The target was a phosphopantetheine-binding protein from Paenibacillus, or possibly one domain of it. Its site was a largely helical surface, with exposed hydrophobic side chains bordered by charged, mostly acidic ones.

Target sequence: MLQTINETVLLILKRNLELDEGDSLELDDDLLLLGINSINFIRIVVDFETEFGFEFGEEELDYNLFRTAGKLIEYIENKLEGVA

Starting design, a 93-residue minibinder: SPSVAAMLAAGLTIEETLAVLKQDHFLLLYQIERRRKKLVVLQRELREARRSGDRERAEEAREEMEETREELEEYIEEAEEVLREIEALEALL

Co-folded model of the target and the binder:
């Protein structure tokens, strides 16, 4: 079964933020309130890079740029489409 | 990365020097995690190559795992050194 980018991003986020798989994570939920920090952000980024096959830019290794799942999805979509 | 002594001689404050070191440390942790994940992926590839009898692919995975382990050890040593520098400077505040 193929997963969408959205489904994959939400699964990776839930896993690393220690939310249950059945818990709702909305695209506009504030990830800081859900416990994102420098340490788990590193793991989240590396999981995305591994899963999607690209590397984050060093300037984008800052979880304050990605306060929501929606922001991460936008970034990933742009990287995968090659559109600047 | 520039040493603590070099940054202070260039006129950075202790707090400015700490900010540089903390960013360096964060980037080293990122490089460490990338190598850890790469080893997990390579271990899976090695198992698959062995199960399928693909000796060339298995040898390539083993070689890449060894290189990745060496890089990982170097990043860990560097991250530990940067952390010690951070702790030494924080003790001055």
């Amino acid at each position: 079964m193929l997963q969408t980018i959205n489904e994959t991003v939400l699964l990776i986020l839930k896993r690393n933020l220690e939310l249950d798989e059945g818990d709702s994570l909305e695209l506009d939920d504030d990830l800081l309130l859900l416990g994102i920090n420098s340490i788990n952000f590193i793991r989240i980024v590396v999981d995305f890079e591994t899963e999607f096959g690209f590397e984050f830019g060093e300037e984008e290794l800052d979880y304050n740029l990605f306060r929501t799942a929606g922001k991460l999805i936008e970034y990933i979509e742009n990287k995968l489409e090659g559109v600047a | 990365s520039p040493s603590v002594a070099a940054m202070l001689a260039a006129g950075l404050t202790i707090e400015e020097t700490l900010a540089v070191l903390k960013q360096d440390h964060f980037l080293l942790l990122y490089q460490i995690e990338r190598r850890r994940k790469k080893l997990v992926v390579l271990q899976r590839e090695l198992r698959e190559a062995r199960r399928s009898g693909d000796r060339e692919r298995a040898e390539e995975a083993r070689e890449e795992m060894e290189e990745t382990r060496e890089e990982l050890e170097e990043y860990i040593e560097e991250a530990e050194e940067v952390l010690r520098e951070i702790e030494a400077l924080e003790a001055l505040l």

The binder met the site with its second helix. Its F26, L29, Y30 and E33 lay over the hydrophobic patch formed by target I42, V46 and L61, while its R34 and K37 made salt bridges with target E55 and D47, respectively.

All structures here, and all gains, losses and ties in binding, were computed rather than measured. Each trial mutated the best design so far, called the parent, and was compared with it.

## Trial 1: Q23->R

Binder Q23, on helix 2, had no stable contact with the target. Once Q23->R was made, the predicted interaction was strengthened. The arginine hydrogen-bonded to the backbone of target E58 and L61, and binder Y30 gained packing against target V45. Arginine's length and hydrogen-bond donors probably let it reach carbonyl oxygens that glutamine could not. This variant became the parent.

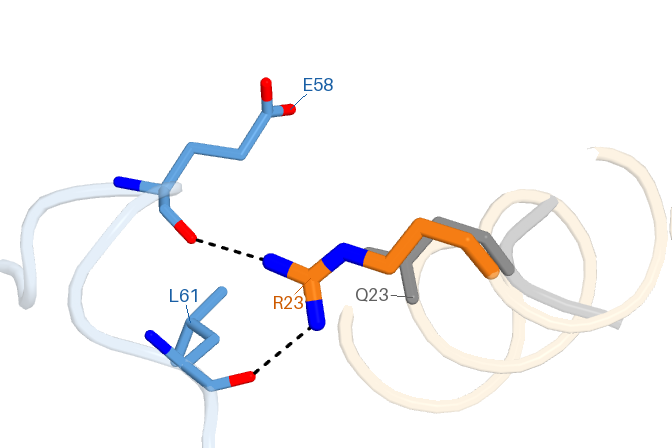
Q23->R beside target E58 and L61, with the old side chain in gray, the new one in orange and target residues in blue. Throughout, dashed lines are the polar contacts of just the one model drawn; the text goes by what most predictions agree on, which may be fewer bonds.

## Trial 2: R23->V

The mutation replaced binder R23, which held the backbone of target E58 and L61. With R23->V, the binder was expected to bind far worse. Valine made no lasting contact, and binder Y30 lost target V45. A short hydrocarbon side chain cannot donate hydrogen bonds, which likely explained the loss. R23 stayed.

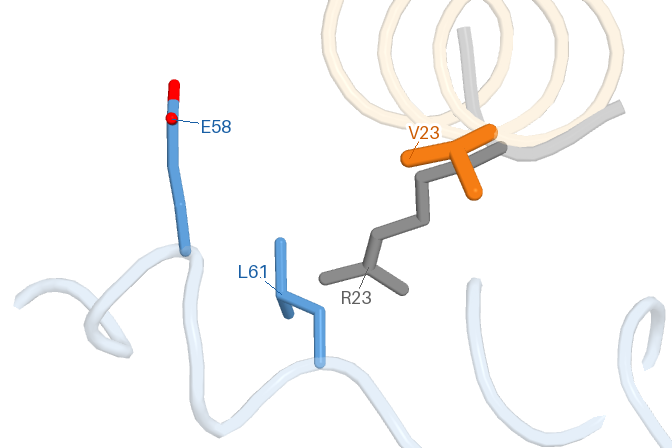
R23->V with target E58 and L61.

## Trial 3: E33->V + R36->E + E64->T

Binder E33 lay against target I42, R43 and V46, while binder R36 and E64 had no regular partners. The variant's modelled binding outperformed the parent's. V33 rested on target I42 and V46, and neither E36 nor T64 made a steady contact. Valine plausibly suited this hydrophobic patch better than a carboxylate did, though its effect was not isolated. All three mutations were carried forward.

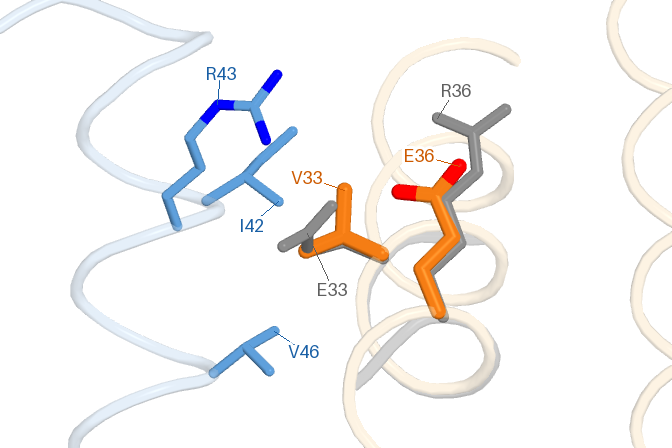
E33->V + R36->E with target I42, R43 and V46.

## Trial 4: L27->A + Y30->V + K37->Y

Binder L27 touched target E58, and binder Y30 covered target V46, E49 and L61, hydrogen-bonding to E49. Binder K37 lay along target V46 and T50 and paired with D47. In the presence of these mutations, predicted binding appeared greatly diminished. The binder could not be placed reliably, so its new contacts were unknown. Losing a salt bridge while shrinking two packing side chains may have been too much at once. The parent was kept.

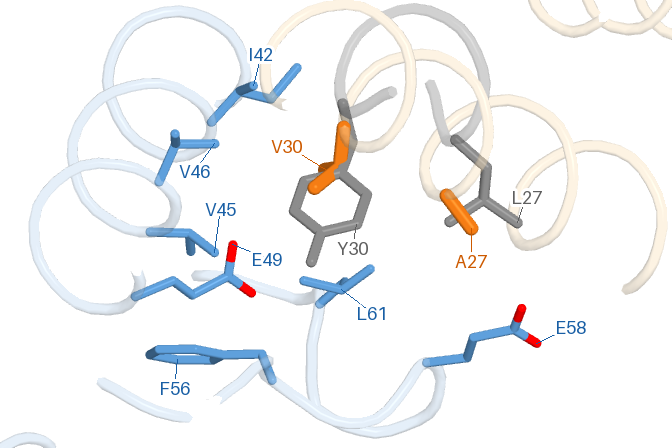
Y30->V + L27->A among target residues including V46, E49, E58 and L61.

## Trial 5: F26->K + L27->I + R34->E

Binder F26 sat against target S38, I42 and L61, and binder L27 against target E58. Binder R34 touched target V46 and formed salt bridges with E49 and E55. With these mutations, the binder was predicted to bind far more loosely, and no dependable arrangement of the complex emerged. Lysine would have put charge on a hydrophobic patch, and glutamate would have faced acidic partners. Either could have contributed, and the variant was dropped.

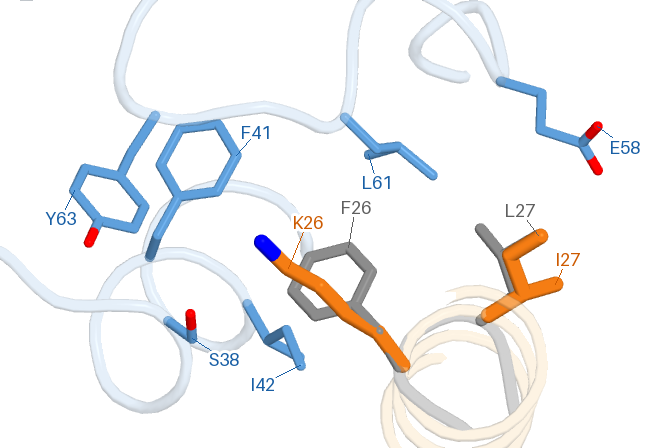
F26->K + L27->I laid onto the parent's pose, with target residues including S38, I42, E58 and L61.

## Trial 6: Y30->V + L39->I + E81->K

Of these binder residues, only Y30 engaged the target, through V46, L61 and a hydrogen bond to E49. Against the target, this form was predicted to perform better than the parent. V30 nestled against target I42 and L61, giving up the hydrogen bond, while binder I39 and K81 stayed off the interface. A compact hydrophobic group may have fitted better here, although the credit could not be divided. The result also suggested that Y30->V alone had not caused the loss in trial 4. All three mutations entered the parent.

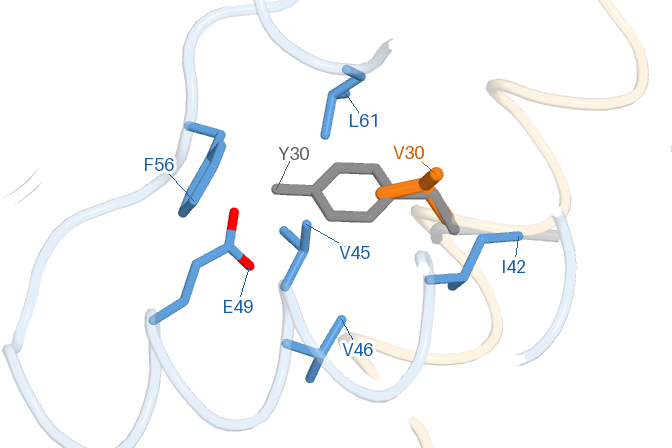
Y30->V among target residues including I42, V46, E49 and L61.

## Trial 7: R34->F

Binder R34 paired with target E49 and E55 and now also hydrogen-bonded to the backbone of target F56. Once R34->F was made, the computed interaction was severely undermined, and the binder's position became uncertain. This single change isolated the arginine's importance, which probably lay in the charge and hydrogen-bond donors that phenylalanine lacks. R34 was retained.

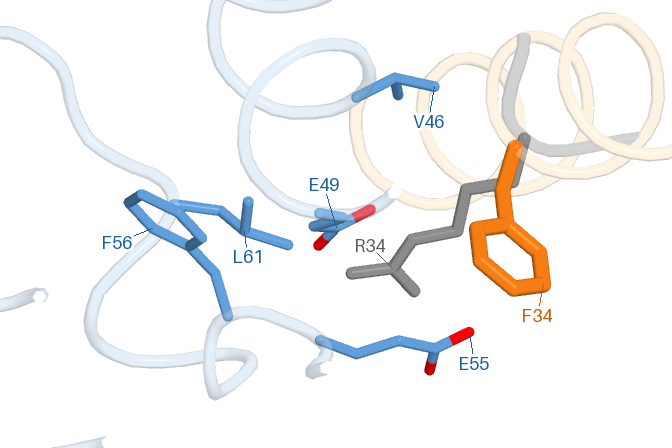
R34->F laid onto the parent's pose, with target residues including E49, E55 and F56.

## Trial 8: V4->P + T17->A + R51->A

Binder V4, on helix 1, and T17 and R51, on helix 2, had no persistent target contacts. With all three replaced, the binder was expected to bind about equally well. The new residues were also uninvolved, which likely explained the tie. The parent stood.

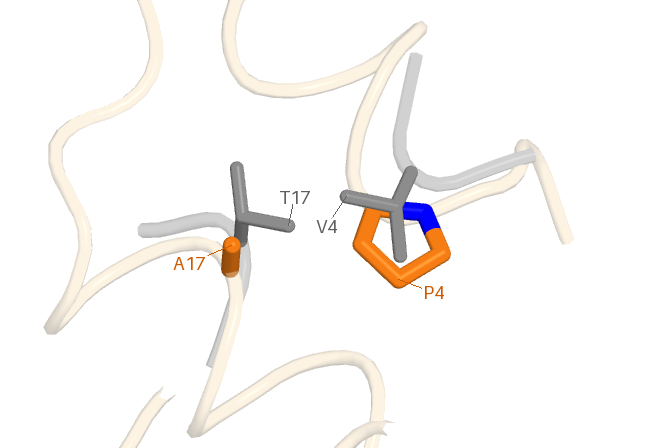
V4->P + T17->A, with no target residue near enough to draw.

## Trial 9: R23->N + L29->D + K37->R

Binder R23 held the backbone of target E58 and L61, and binder L29 grazed target I42. Binder K37 touched target V46 and T50 and paired with D47. The variant's predicted binding underperformed the parent's. N23 lost the backbone bonds, D29 still only grazed I42, and R37 kept the packing without the salt bridge. Either polar loss could have mattered, and conserving a charge had not conserved its pairing. The mutations were discarded.

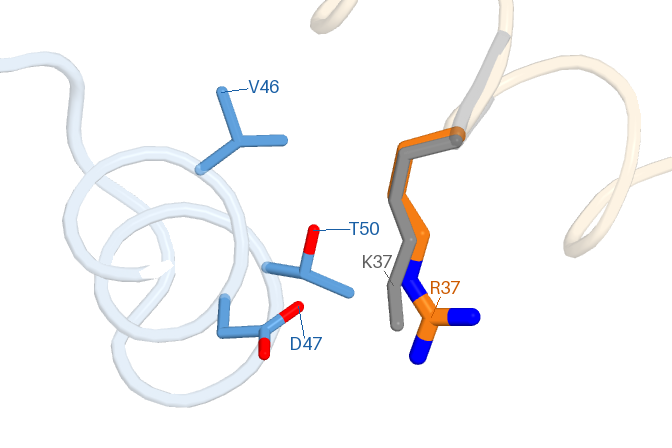
K37->R with target V46, D47 and T50.

## Trial 10: F26->G + L29->I + E36->D

Binder F26 covered target S38, I42 and L61, and binder L29 brushed I42. In this parent, binder E36 formed a salt bridge with target R43. With these mutations present, modelled binding appeared sharply diminished. G26 and D36 lost their contacts, I29 remained marginal, and even the unchanged R23 let go of the target backbone. Removing the aromatic ring may have unseated that part of the helix, especially as glycine favors helices poorly, but the lost salt bridge could also have counted. The parent was kept.

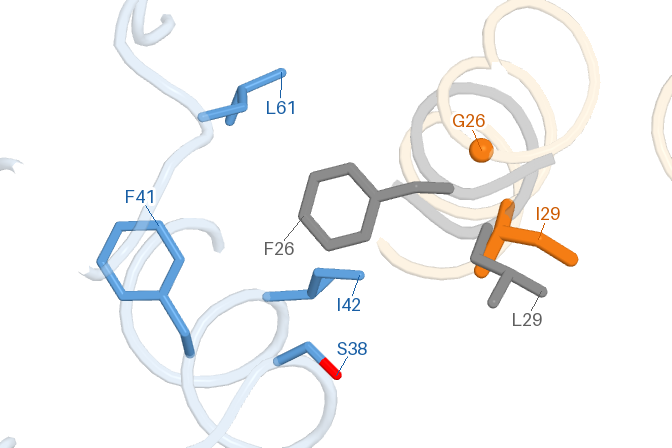
F26->G + L29->I with target S38, F41, I42 and L61.

## Trial 11: E15->R

Binder E15, early in helix 2, lay outside the interface. With E15->R in place, the binder was predicted to bind much as before. The arginine found no target partner either, so the charge reversal was probably too remote to matter. It was not carried forward.

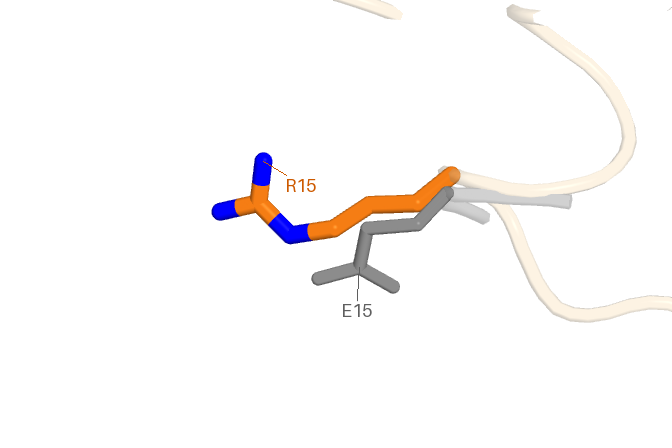
E15->R, with no target residue close enough to show.

## Trial 12: L29->F

Binder L29 made only glancing contact with target I42. The L29->F form was computed to perform on a par with the parent. The ring packed against target I39 and I42, but binder R23 lost its hydrogen bond to the backbone of target L61. The gain and loss may have offset each other, and L29 stayed.

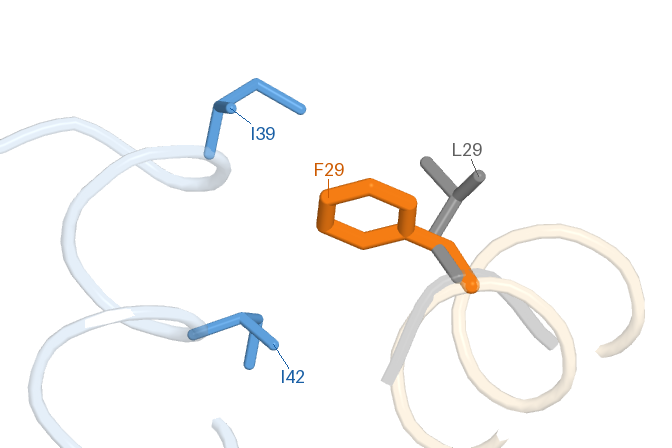
L29->F with target I39 and I42.

## Trial 13: A9->G

Binder A9, on helix 1, did not engage the target. Once A9->G was made, the predicted interaction was essentially preserved. Glycine made no contact either, and any cost to the helix apparently did not reach the interface. The parent was unchanged.

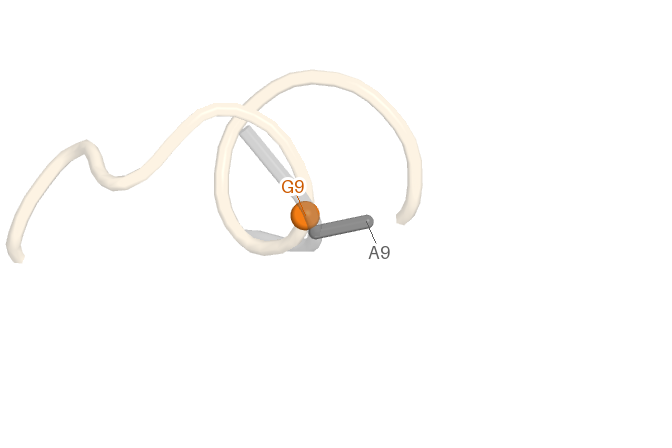
A9->G, with no target residue within drawing range.

## Trial 14: R23->V + V33->Q + V41->L

Binder R23 bonded to the backbone of target E58 and L61. Binder V33 now touched target I42, R43 and V46, and binder V41 skimmed target T50. With these mutations, the binder was expected to bind worse. Q33 and L41 kept their predecessors' contacts, whereas V23 had none. In light of trial 2, losing the arginine was the likeliest cause, although the drop was smaller here. The variant was set aside.

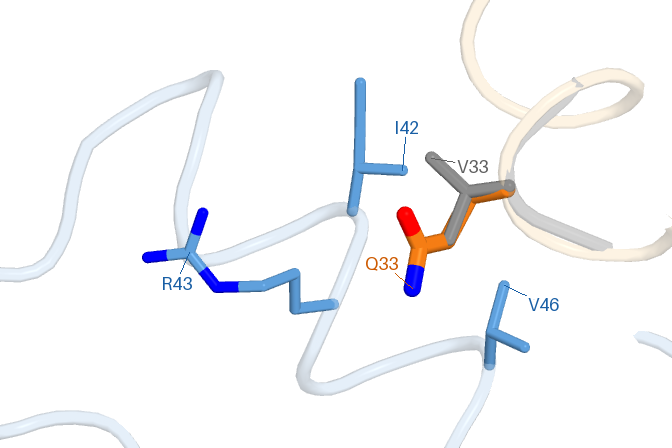
V33->Q with target I42, R43 and V46.

## Trial 15: R23->E + Q31->E + R84->E

Binder R23 again started on the backbone of target E58 and L61, while binder Q31 and R84 had no steady partners. The variant's computed binding fell short of the parent's. None of the new glutamates engaged the target. A carboxylate cannot donate hydrogen bonds to backbone carbonyls, and added negative charge may also have been unwelcome near an acidic site. The parent remained.

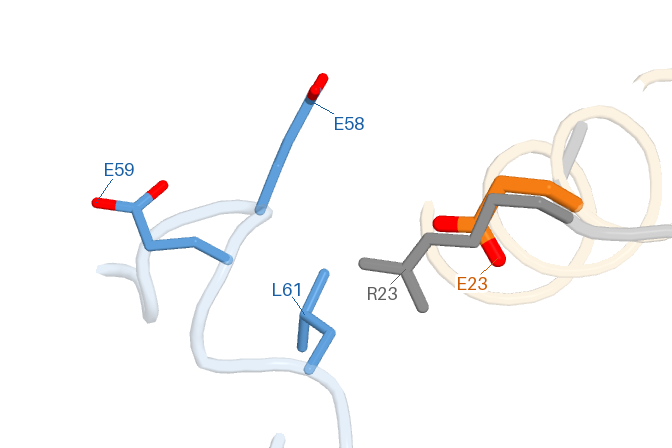
R23->E with target E58, E59 and L61.

## Trial 16: F26->M + V33->A + R34->N

Binder F26 rested on target S38, I42 and L61, and binder V33 on target I42, R43 and V46. Binder R34 held target E49, E55 and the F56 backbone. In the presence of these mutations, predicted binding appeared much weaker, and no trustworthy placement was found. Trial 7 suggested that losing R34 could have sufficed, though reduced packing at positions 26 and 33 may have added to it. None of the mutations was kept.

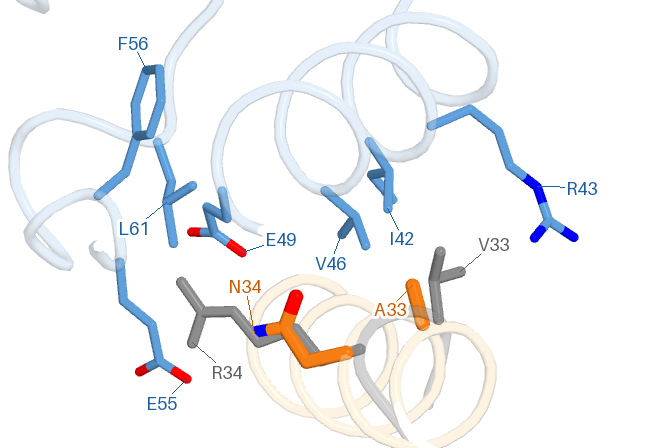
R34->N + V33->A laid onto the parent's pose, with target residues including I42, V46, E49 and E55.

## Trial 17: L29->F + V33->L + E36->D

Binder L29 brushed target I42, binder V33 touched target I42, R43 and V46, and binder E36 paired with R43. With these mutations, the binder was predicted to bind more loosely. L33 touched only I42, D36 lost the salt bridge, and F29 failed to repeat its packing from trial 12. Binder R23 again lost its bond to target L61. Since L29->F alone had been neutral, a poorer fit by leucine or the shorter reach of aspartate seemed more likely responsible. The parent was retained.

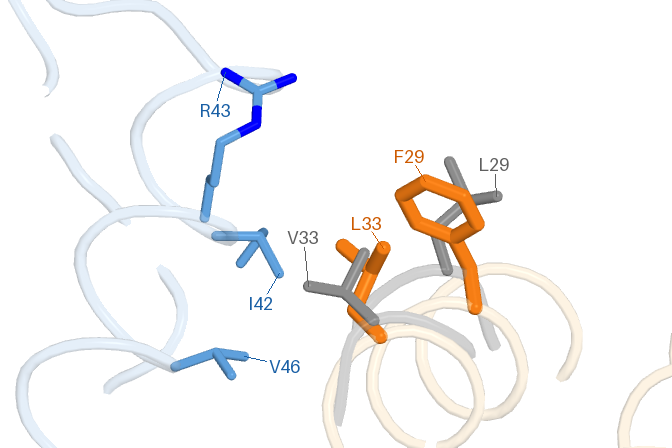
V33->L + L29->F with target I42, R43 and V46.

## The final design and the target's preferences

The best design came from trial 6 and was predicted to bind far better than the start. It carried Q23->R + Y30->V + E33->V + R36->E + L39->I + E64->T + E81->K.

Final sequence: SPSVAAMLAAGLTIEETLAVLKRDHFLLLVQIVRREKKIVVLQRELREARRSGDRERAEEARETMEETREELEEYIEEAEKVLREIEALEALL

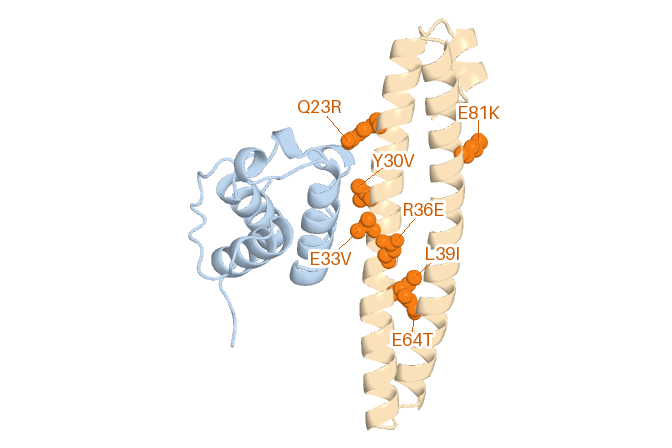
The final complex, with the target in pale blue, the binder in pale orange and side chains that differ from the start as orange spheres.

The predictions favored a helix with a hydrophobic center flanked by long charged side chains. The clearest evidence, from single mutations, supported arginine at binder positions 23 and 34. R23 reached the backbone of target E58 and L61, and R34 engaged target E49, E55 and the F56 backbone.

Support for the other positions came from combined mutations and was less certain. The favored binder placed an aromatic F26 and compact valines at 30 and 33 over target I42, V46 and L61, with its L27 against target E58 and L61. At the edge, binder E36 and K37 complemented target R43 and D47, respectively.

Extra bulk at binder position 29 brought no predicted gain, nor did trials confined to residues outside the interface. The predictions argued most directly against replacing either key arginine. They also disfavored combinations that removed the ring at 26, added negative charge facing the acidic border, or broke the edge salt bridges, even through swaps as conservative as E36->D or K37->R.